The target is a type II toxin-antitoxin system Phd/YefM family antitoxin from Pantoea.

Target sequence: MNTVNSRAARDTWAATLDAALVEPIEVTRNGGKESVVMLSKSEFESLKRIQLEKDMDYILDRHANTFKALADR

Starting nanobody binder, numbered sequentially along its chain: QVQLVESGGGLVQAGGSLRLSCAVSGRTSSIIQMGWFRQAPGKEREFVATILGYGDRTLYADSVKGRFTISRDTAKNMVFLQMNSLKIEDTALYYCAVNREISLDISTSPSAYDYWGQGTQVTVSS

In silico complex, binder last:
């Protein structure tokens, strides 16, 4: 992930936004403050969908394991 | 669980072209990255190219930039590696691999990839 400090991001804001559409950008801050990540809305929505799909798979797998345990009794 | 099967390897003359295919099956909806790695005898497995499973963003090793192209067909769960201008140094066993861990970083480390195929041999002769 490309990294830019907050001063540089501010000085080149339009270019920073355009770069974030291509790939996620980490914006760092002074004094050990937590960084911020900029990414396209479409990439953010894709990652949210994938996380939901992983959560659903986990729930379904847990349900299947419970059903199997009951069947083995 | 994900299964990967590579095909398309073979013997080719230097300067030639070859297209590798990887059929991906199983839980394919959570794939974050799909990539190609290669291993020559006596060397460690090295990164070749990767593509996002949910987008078209790609990354290439410097040694293959401009010569190799990775692509995917989501409807068929296939990933491809078009290899042009092949060199003797490209001779290796080529592996398809997938990474399912959610991350904003594109990984080029073999240790980040969860599932691997058996590999397909590419041999480039002079």
């Amino acid at each position: 992930m490309n990294t830019v400090n907050s001063r540089a991001a501010r000085d080149t804001w339009a270019a920073t936004l355009d770069a974030a559409l291509v790939e996620p950008i980490e914006v760092t801050r002074n004094g050990g403050k937590e960084s911020v990540v900029m990414l396209s809305k479409s990439e953010f929505e894709s990652l949210k969908r994938i996380q939901l799909e992983k959560d659903m798979d986990y729930i379904l797998d847990r349900h299947a394991n419970t059903f199997k345990a009951l069947a083995d009794r | 669980q994900v299964q990967l099967v590579e095909s398309g390897g073979g013997l080719v003359q230097a300067g030639g072209s070859l297209r590798l295919s990887c059929a991906v099956s199983g839980r394919t909806s959570s794939i974050i990255q799909m990539g190609w790695f290669r291993q020559a005898p006596g060397k460690e497995r090295e990164f070749v190219a990767t593509i996002l499973g949910y987008g078209d963003r790609t990354l290439y090793a410097d040694s293959v930039k401009g010569r190799f192209t990775i692509s995917r067909d989501t409807a068929k769960n296939m990933v491809f590696l078009q290899m042009n201008s092949l060199k003797i140094e490209d001779t290796a066993l080529y592996y398809c691999a997938v990474n399912r861990e959610i991350s904003l970083d594109i990984s080029t480390s073999p240790s980040a990839y969860d599932y691997w195929g058996q590999g397909t041999q590419v041999t480039v002769s002079s």

Every structure here, and every gain, loss or tie in binding, is computed rather than measured.

## Design 1: D105G

Problem: Consider D105G in the binder's CDR3. Is it predicted to raise, lower, or preserve binding to the target?

Solution: Lower it, sharply. D105 rests against the target's M1 and hydrogen-bonds to its backbone. With glycine, the binder cannot be placed reliably on the target, perhaps because no side chain remains to make that bond. The starting design stays.

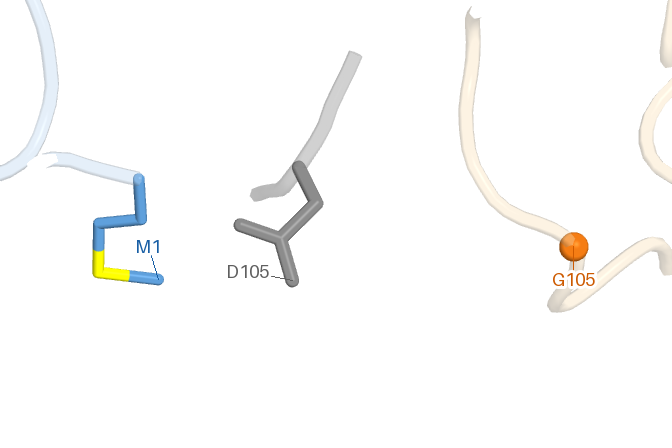
D105G overlaid on the earlier pose near target M1, with the old side chain in gray, the new residue in orange and the target in blue. Here and below, any dashes link polar atoms that lie close in one sampled model; only those that persist from model to model count as bonds in the text.

## Design 2: G55A

Problem: Judge the G55A variant, in the binder's CDR2: does predicted binding drop?

Solution: No, it holds about steady. Neither glycine nor alanine makes lasting contact with the target, so the added methyl group seems to have nothing to grip. The change is not kept.

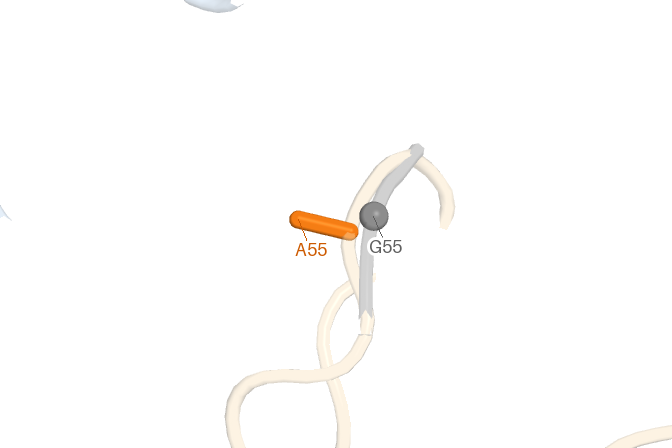
G55A, with no target residue close enough to draw.

## Design 3: R57Q

Problem: Relative to the best design so far, would R57Q in CDR2 be expected to raise or lower binding?

Solution: Lower it, most likely by a lot. The binder's R57 forms a salt bridge with target E43, lies against E23 and hydrogen-bonds to the backbone of V22. The glutamine variant has no dependable binding position. A shorter, neutral side chain probably serves these two glutamates poorly, and R57 stays.

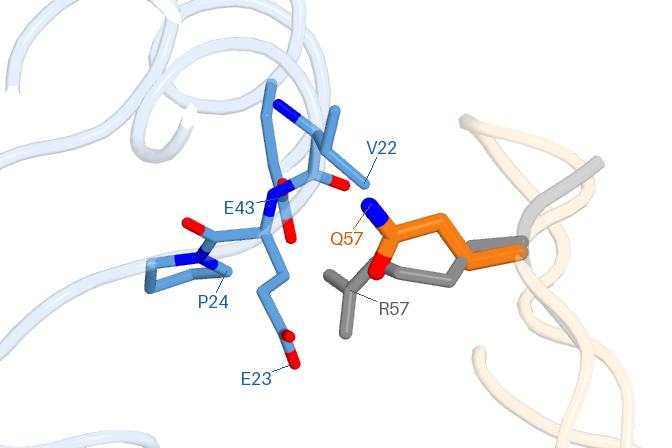
R57Q overlaid on the earlier pose, with target V22, E23, P24 and E43.

## Design 4: L104I

Problem: Consider L104I in the binder's CDR3. Does it raise, lower, or preserve modelled binding?

Solution: It lowers it greatly. L104 sits against the target's nonpolar P24 and V37, whereas isoleucine yields no convincing complex. The two side chains are the same size, but isoleucine branches nearer the backbone, which suggests that shape matters here as well as hydrophobicity. L104 is retained.

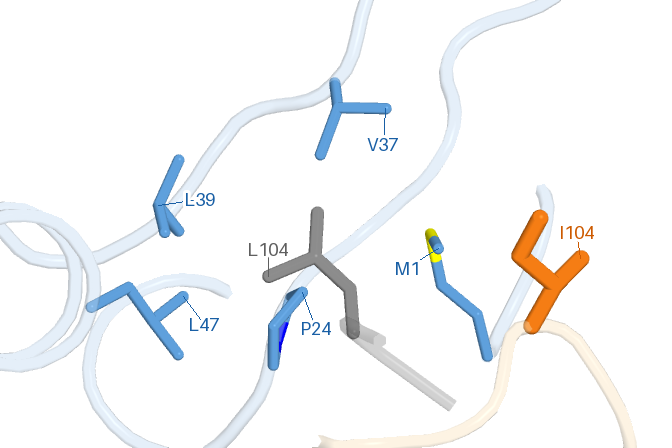
L104I overlaid on the earlier pose, with target M1, P24, V37, L39 and L47.

## Design 5: I32F

Problem: Judge the I32F variant, in the binder's CDR1: does computed binding drop?

Solution: No, it climbs substantially. I32 touches target I50, while F32 reaches L47, a turn away on the same helix. The binder's S29 and S30 also settle against target E53, and S30 gains a hydrogen bond to target D57, although the backbone of binder R100 loses its bond to target K54.

The larger ring may fit this hydrophobic helix face better and help seat the rest of CDR1. I32F is carried forward.

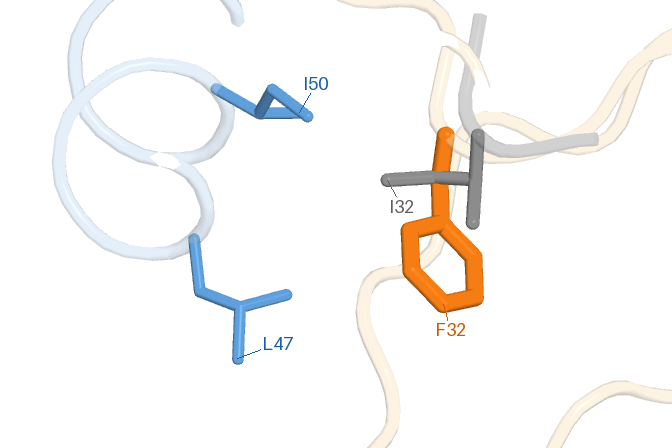
I32F beside target L47 and I50.

## Design 6: R100K

Problem: Against the best design so far, which now carries F32, would R100K in CDR3 be expected to raise or lower binding?

Solution: Lower it, most likely by a wide margin. R100 only grazes target K54 and D57. Lysine forms a salt bridge with D57, and binder S29 gains a hydrogen bond to target E53, but binder R57 loses its bond to the target's V22 backbone. These contacts do not readily explain so large a fall. R100 stays.

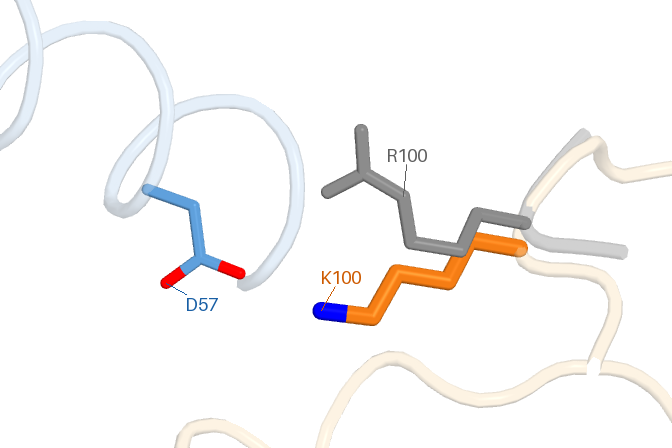
R100K beside target D57.

## Design 7: Y54N

Problem: Consider Y54N in the binder's CDR2. Does it raise, lower, or preserve predicted binding?

Solution: It lowers it severely. Y54 hydrogen-bonds to target E43 and spreads over E43, S46, L47 and I50, while asparagine merely brushes S46. Binder R57 also loses its bond to target V22, and new hydrogen bonds from binder S29 to target R49 and E53 do not compensate. Asparagine is probably too small to cover the helix as the ring does, so Y54 remains.

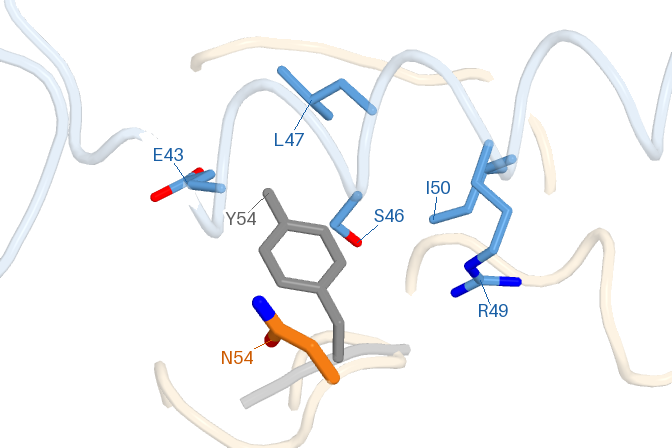
Y54N with target E43, S46, L47, R49 and I50.

## Design 8: D105F

Problem: Judge the D105F variant, in the binder's CDR3: does modelled binding drop?

Solution: Yes, it drops steeply. D105 hydrogen-bonds to the backbone of target M1, and with phenylalanine no trustworthy arrangement emerges. Like glycine, phenylalanine has no side-chain group to make that bond, a plausible common cause of both losses. D105 is kept.

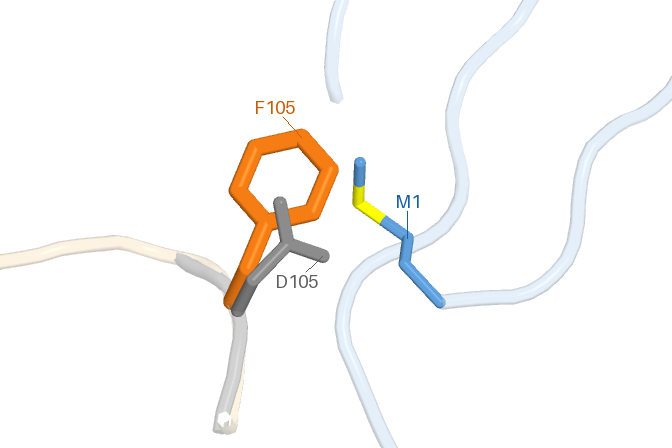
D105F beside target M1.

## Design 9: R57N

Problem: Relative to the best design so far, would R57N in CDR2 be expected to raise or lower binding?

Solution: Lower it, most likely by a great deal. Arginine engages target V22, E23 and E43, but the asparagine variant cannot be positioned with confidence. Two neutral amides now give the same result, supporting the idea that this acidic patch calls for arginine's charge, its reach, or both. R57 stays.

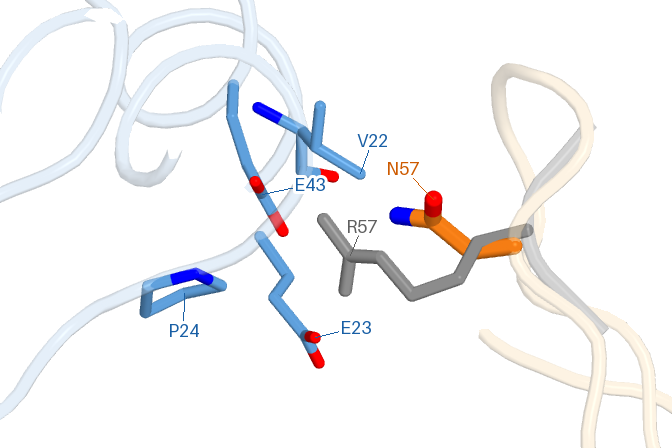
R57N overlaid on the earlier pose, with target V22, E23, P24 and E43.

## Design 10: F32V

Problem: Consider F32V in the binder's CDR1. Does it raise, lower, or preserve computed binding?

Solution: It lowers it. Valine trades the ring's contact with target L47 for one with I50, much like the original isoleucine. The backbone bond from binder R100 to target K54 returns, and binder S29 bonds to target E53, yet the larger side chain's packing appears to be worth more. F32 is retained.

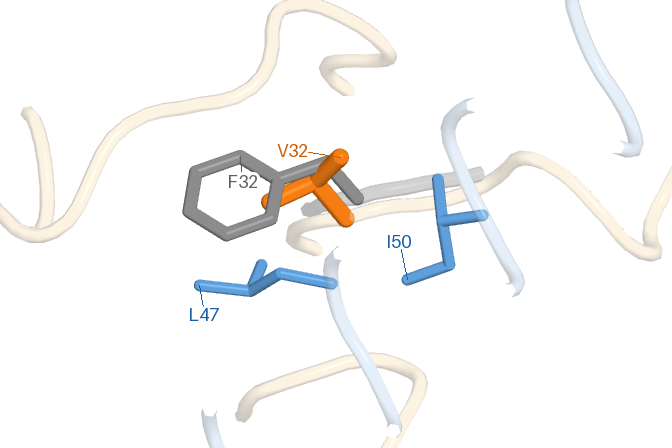
F32V beside target L47 and I50.

## Design 11: S29Y

Problem: Judge the S29Y variant, in the binder's CDR1: does predicted binding drop?

Solution: Yes, it drops heavily. S29 lies against target E53, and the tyrosine variant finds no reliable fit. There may be too little room for a bulky ring where the loop meets the helix. The change is set aside.

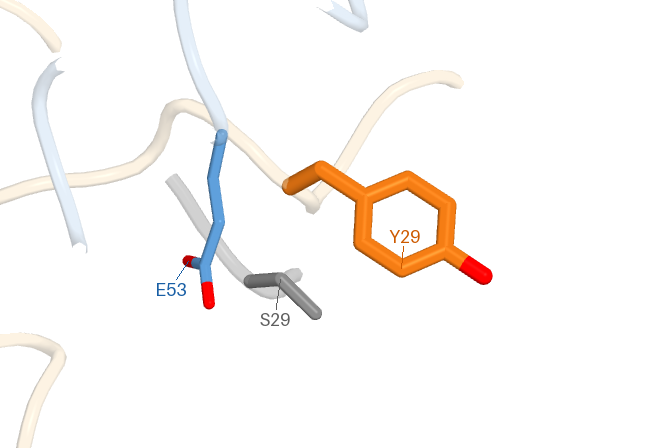
S29Y beside target E53.

## Design 12: L104H

Problem: Compared with the best design so far, would L104H in CDR3 be expected to raise or lower binding?

Solution: Lower it, most likely sharply. L104 nestles against target M1, P24 and V37, while histidine leaves the binder's placement uncertain. A flat, polar ring probably suits this nonpolar patch poorly. Together with the isoleucine result, this points to a preference for leucine's particular shape, and L104 stays.

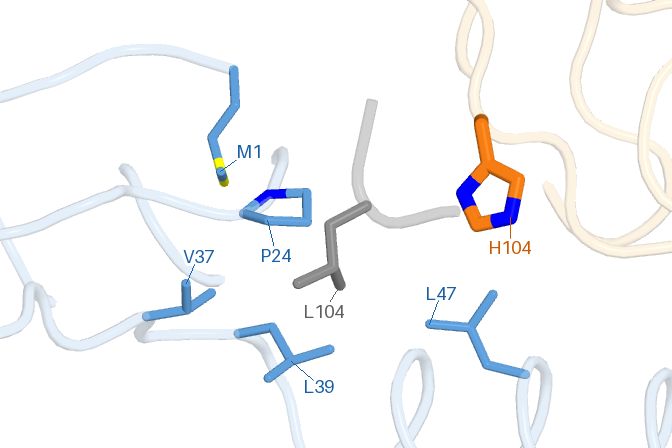
L104H overlaid on the earlier pose, with target M1, P24, V37, L39 and L47.

## Design 13: S30M

Problem: Consider S30M in the binder's CDR1. Is it predicted to raise, lower, or preserve binding?

Solution: Lower it, markedly. S30 fits against target E53 and K54 and hydrogen-bonds to D57. The methionine variant gives no credible bound structure. Its longer side chain lacks a hydroxyl and is probably a poor match for this charged stretch of helix. S30 remains.

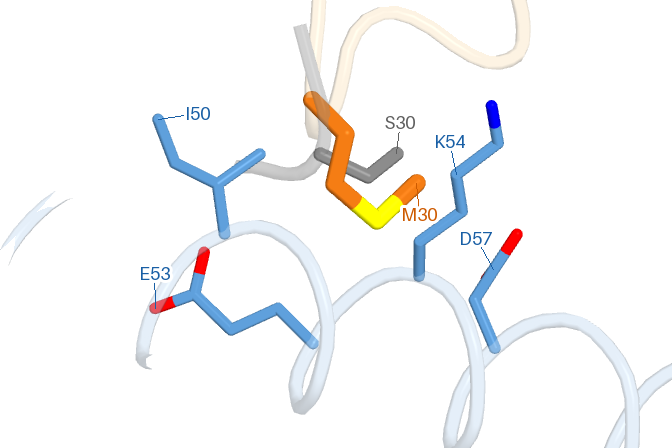
S30M with target I50, E53, K54 and D57.

## Design 14: G53S

Problem: Judge the G53S variant, in the binder's CDR2: does modelled binding drop?

Solution: No, it climbs. G53 has no consistent contact with the target, while serine lightly touches target I50. The binder's F32 now meets I50 as well as L47. Since serine's own contact is so faint, the benefit may be indirect, through a steadier loop or a better-seated F32 ring. G53S is carried forward alongside I32F.

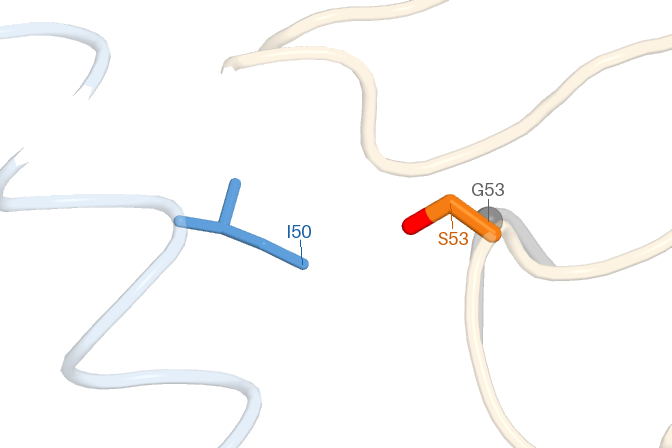
G53S beside target I50.

## Design 15: F32V with S53 present

Problem: Now that the best design so far includes S53, would F32V be expected to raise or lower binding?

Solution: Lower it, most likely by a lot. F32 covers target L47 and I50, whereas valine only skims I50, and binder I102 loses its contact with L47 too. Binder S29 gains a hydrogen bond to target E53 and binder D105 leans on target M1, without making up the difference. The fall exceeds that in design 10, perhaps because the ring now contributes more. F32 stays.

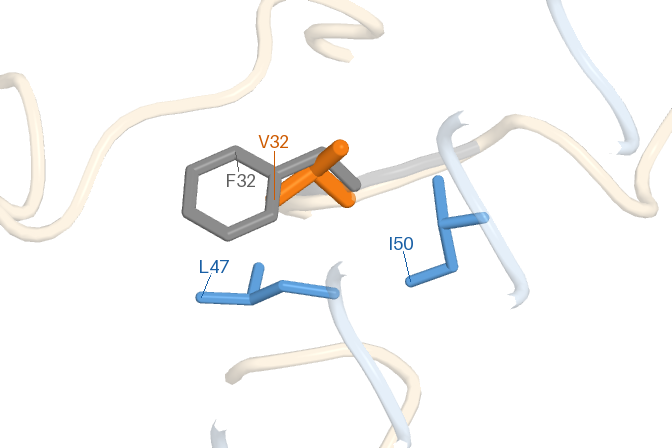
F32V in the S53 background, beside target L47 and I50.

## Design 16: D105S

Problem: Consider D105S in the binder's CDR3. Does it raise, lower, or preserve computed binding?

Solution: It roughly preserves it. Serine, like aspartate, hydrogen-bonds to the backbone of target M1. Set beside the glycine and phenylalanine results, this suggests that the position needs a small hydrogen-bonding side chain and can do without the negative charge. With no clear gain, D105 is kept.

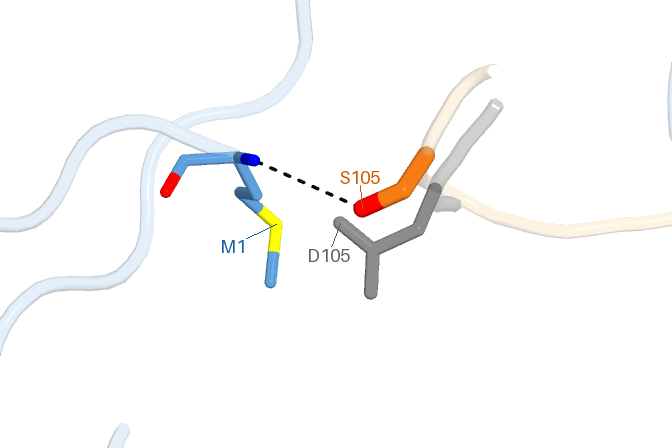
D105S beside target M1.

## Design 17: N99D

Problem: Judge the N99D variant, in the binder's CDR3: does predicted binding drop?

Solution: No, it stays about level. Neither residue keeps in touch with the target, so the new negative charge, on a side chain of nearly the same shape, seems to matter little. N99 remains.

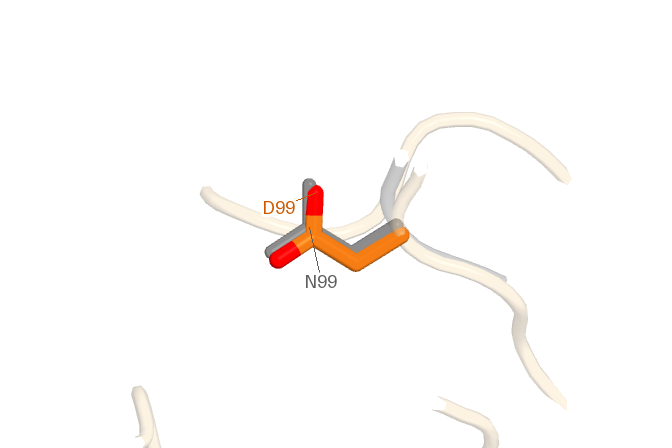
N99D, with no target residue near enough to show.

## Design 18: Q33A

Problem: Relative to the best design so far, would Q33A in CDR1 be expected to raise or lower binding?

Solution: Neither; it would likely leave binding much the same. Although it adjoins binder F32, position 33 makes no sustained target contact as glutamine or alanine. Binder D105 picks up some packing against target M1, to no evident benefit. The change is not adopted.

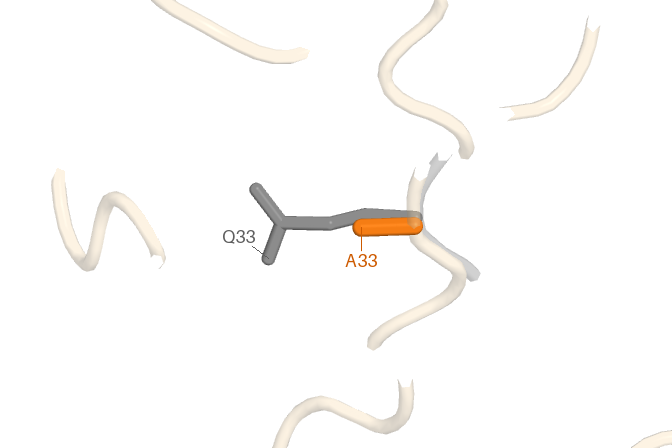
Q33A, with no target residue within drawing distance.

## Design 19: T58S

Problem: Consider T58S in the binder's CDR2. Does it raise, lower, or preserve modelled binding?

Solution: It preserves it, more or less. Serine keeps threonine's hydroxyl and drops its methyl group. Neither engages the target steadily, which probably accounts for the tie. T58 stays.

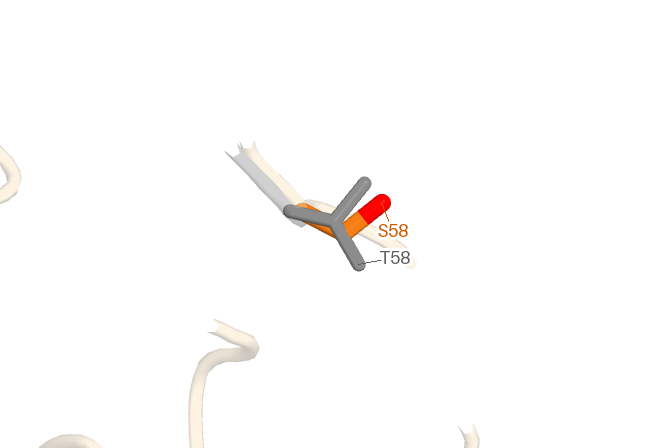
T58S, with no target residue close enough to appear.

## What this target wants from a binder

The best design overall is design 14, which carries I32F and G53S. It is predicted to bind far better than the starting nanobody, with moderate confidence in the modelled interface.

Final sequence: QVQLVESGGGLVQAGGSLRLSCAVSGRTSSIFQMGWFRQAPGKEREFVATILSYGDRTLYADSVKGRFTISRDTAKNMVFLQMNSLKIEDTALYYCAVNREISLDISTSPSAYDYWGQGTQVTVSS

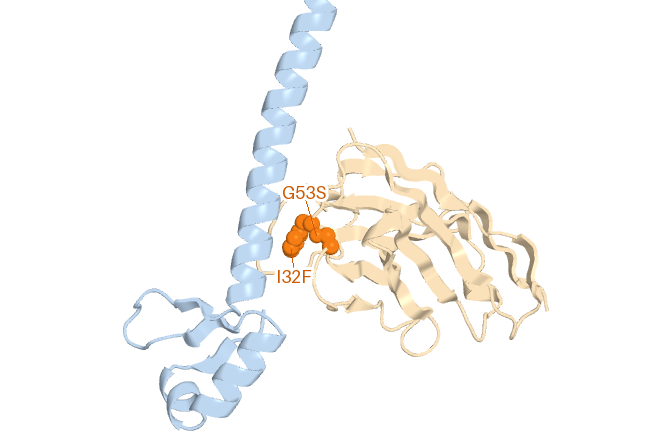
The whole final complex, with the target in pale blue, the binder in pale orange and the side chains from I32F and G53S as orange spheres.

The predictions favor broad coverage of the target's hydrophobic helix face at L47 and I50. The binder supplies it with aromatic rings at F32 and Y54, joined by I102 and apparently helped by serine at 53. A second nonpolar patch, the target's M1, P24 and V37, favors leucine at binder position 104.

Around these patches, the predictions favor arginine at binder position 57, facing target E23 and E43, and serines at binder positions 29 and 30, along the target's E53 to D57. Binder position 105 accepts aspartate or serine, either of which bonds to the target's M1 backbone. The final model also has salt bridges from binder R27 to target D57 and D61 and from binder E101 to target K54, though no change tests them.

The computed results argue against shrinking the binder's rings at 32 and 54, adding bulk at 29 or 30, putting a neutral amide at 57 or losing the hydrogen bond at 105. Even the conservative L104I and R100K are costly, while the modest changes at 33, 55, 58 and 99, which lack steady target contact, make little predicted difference.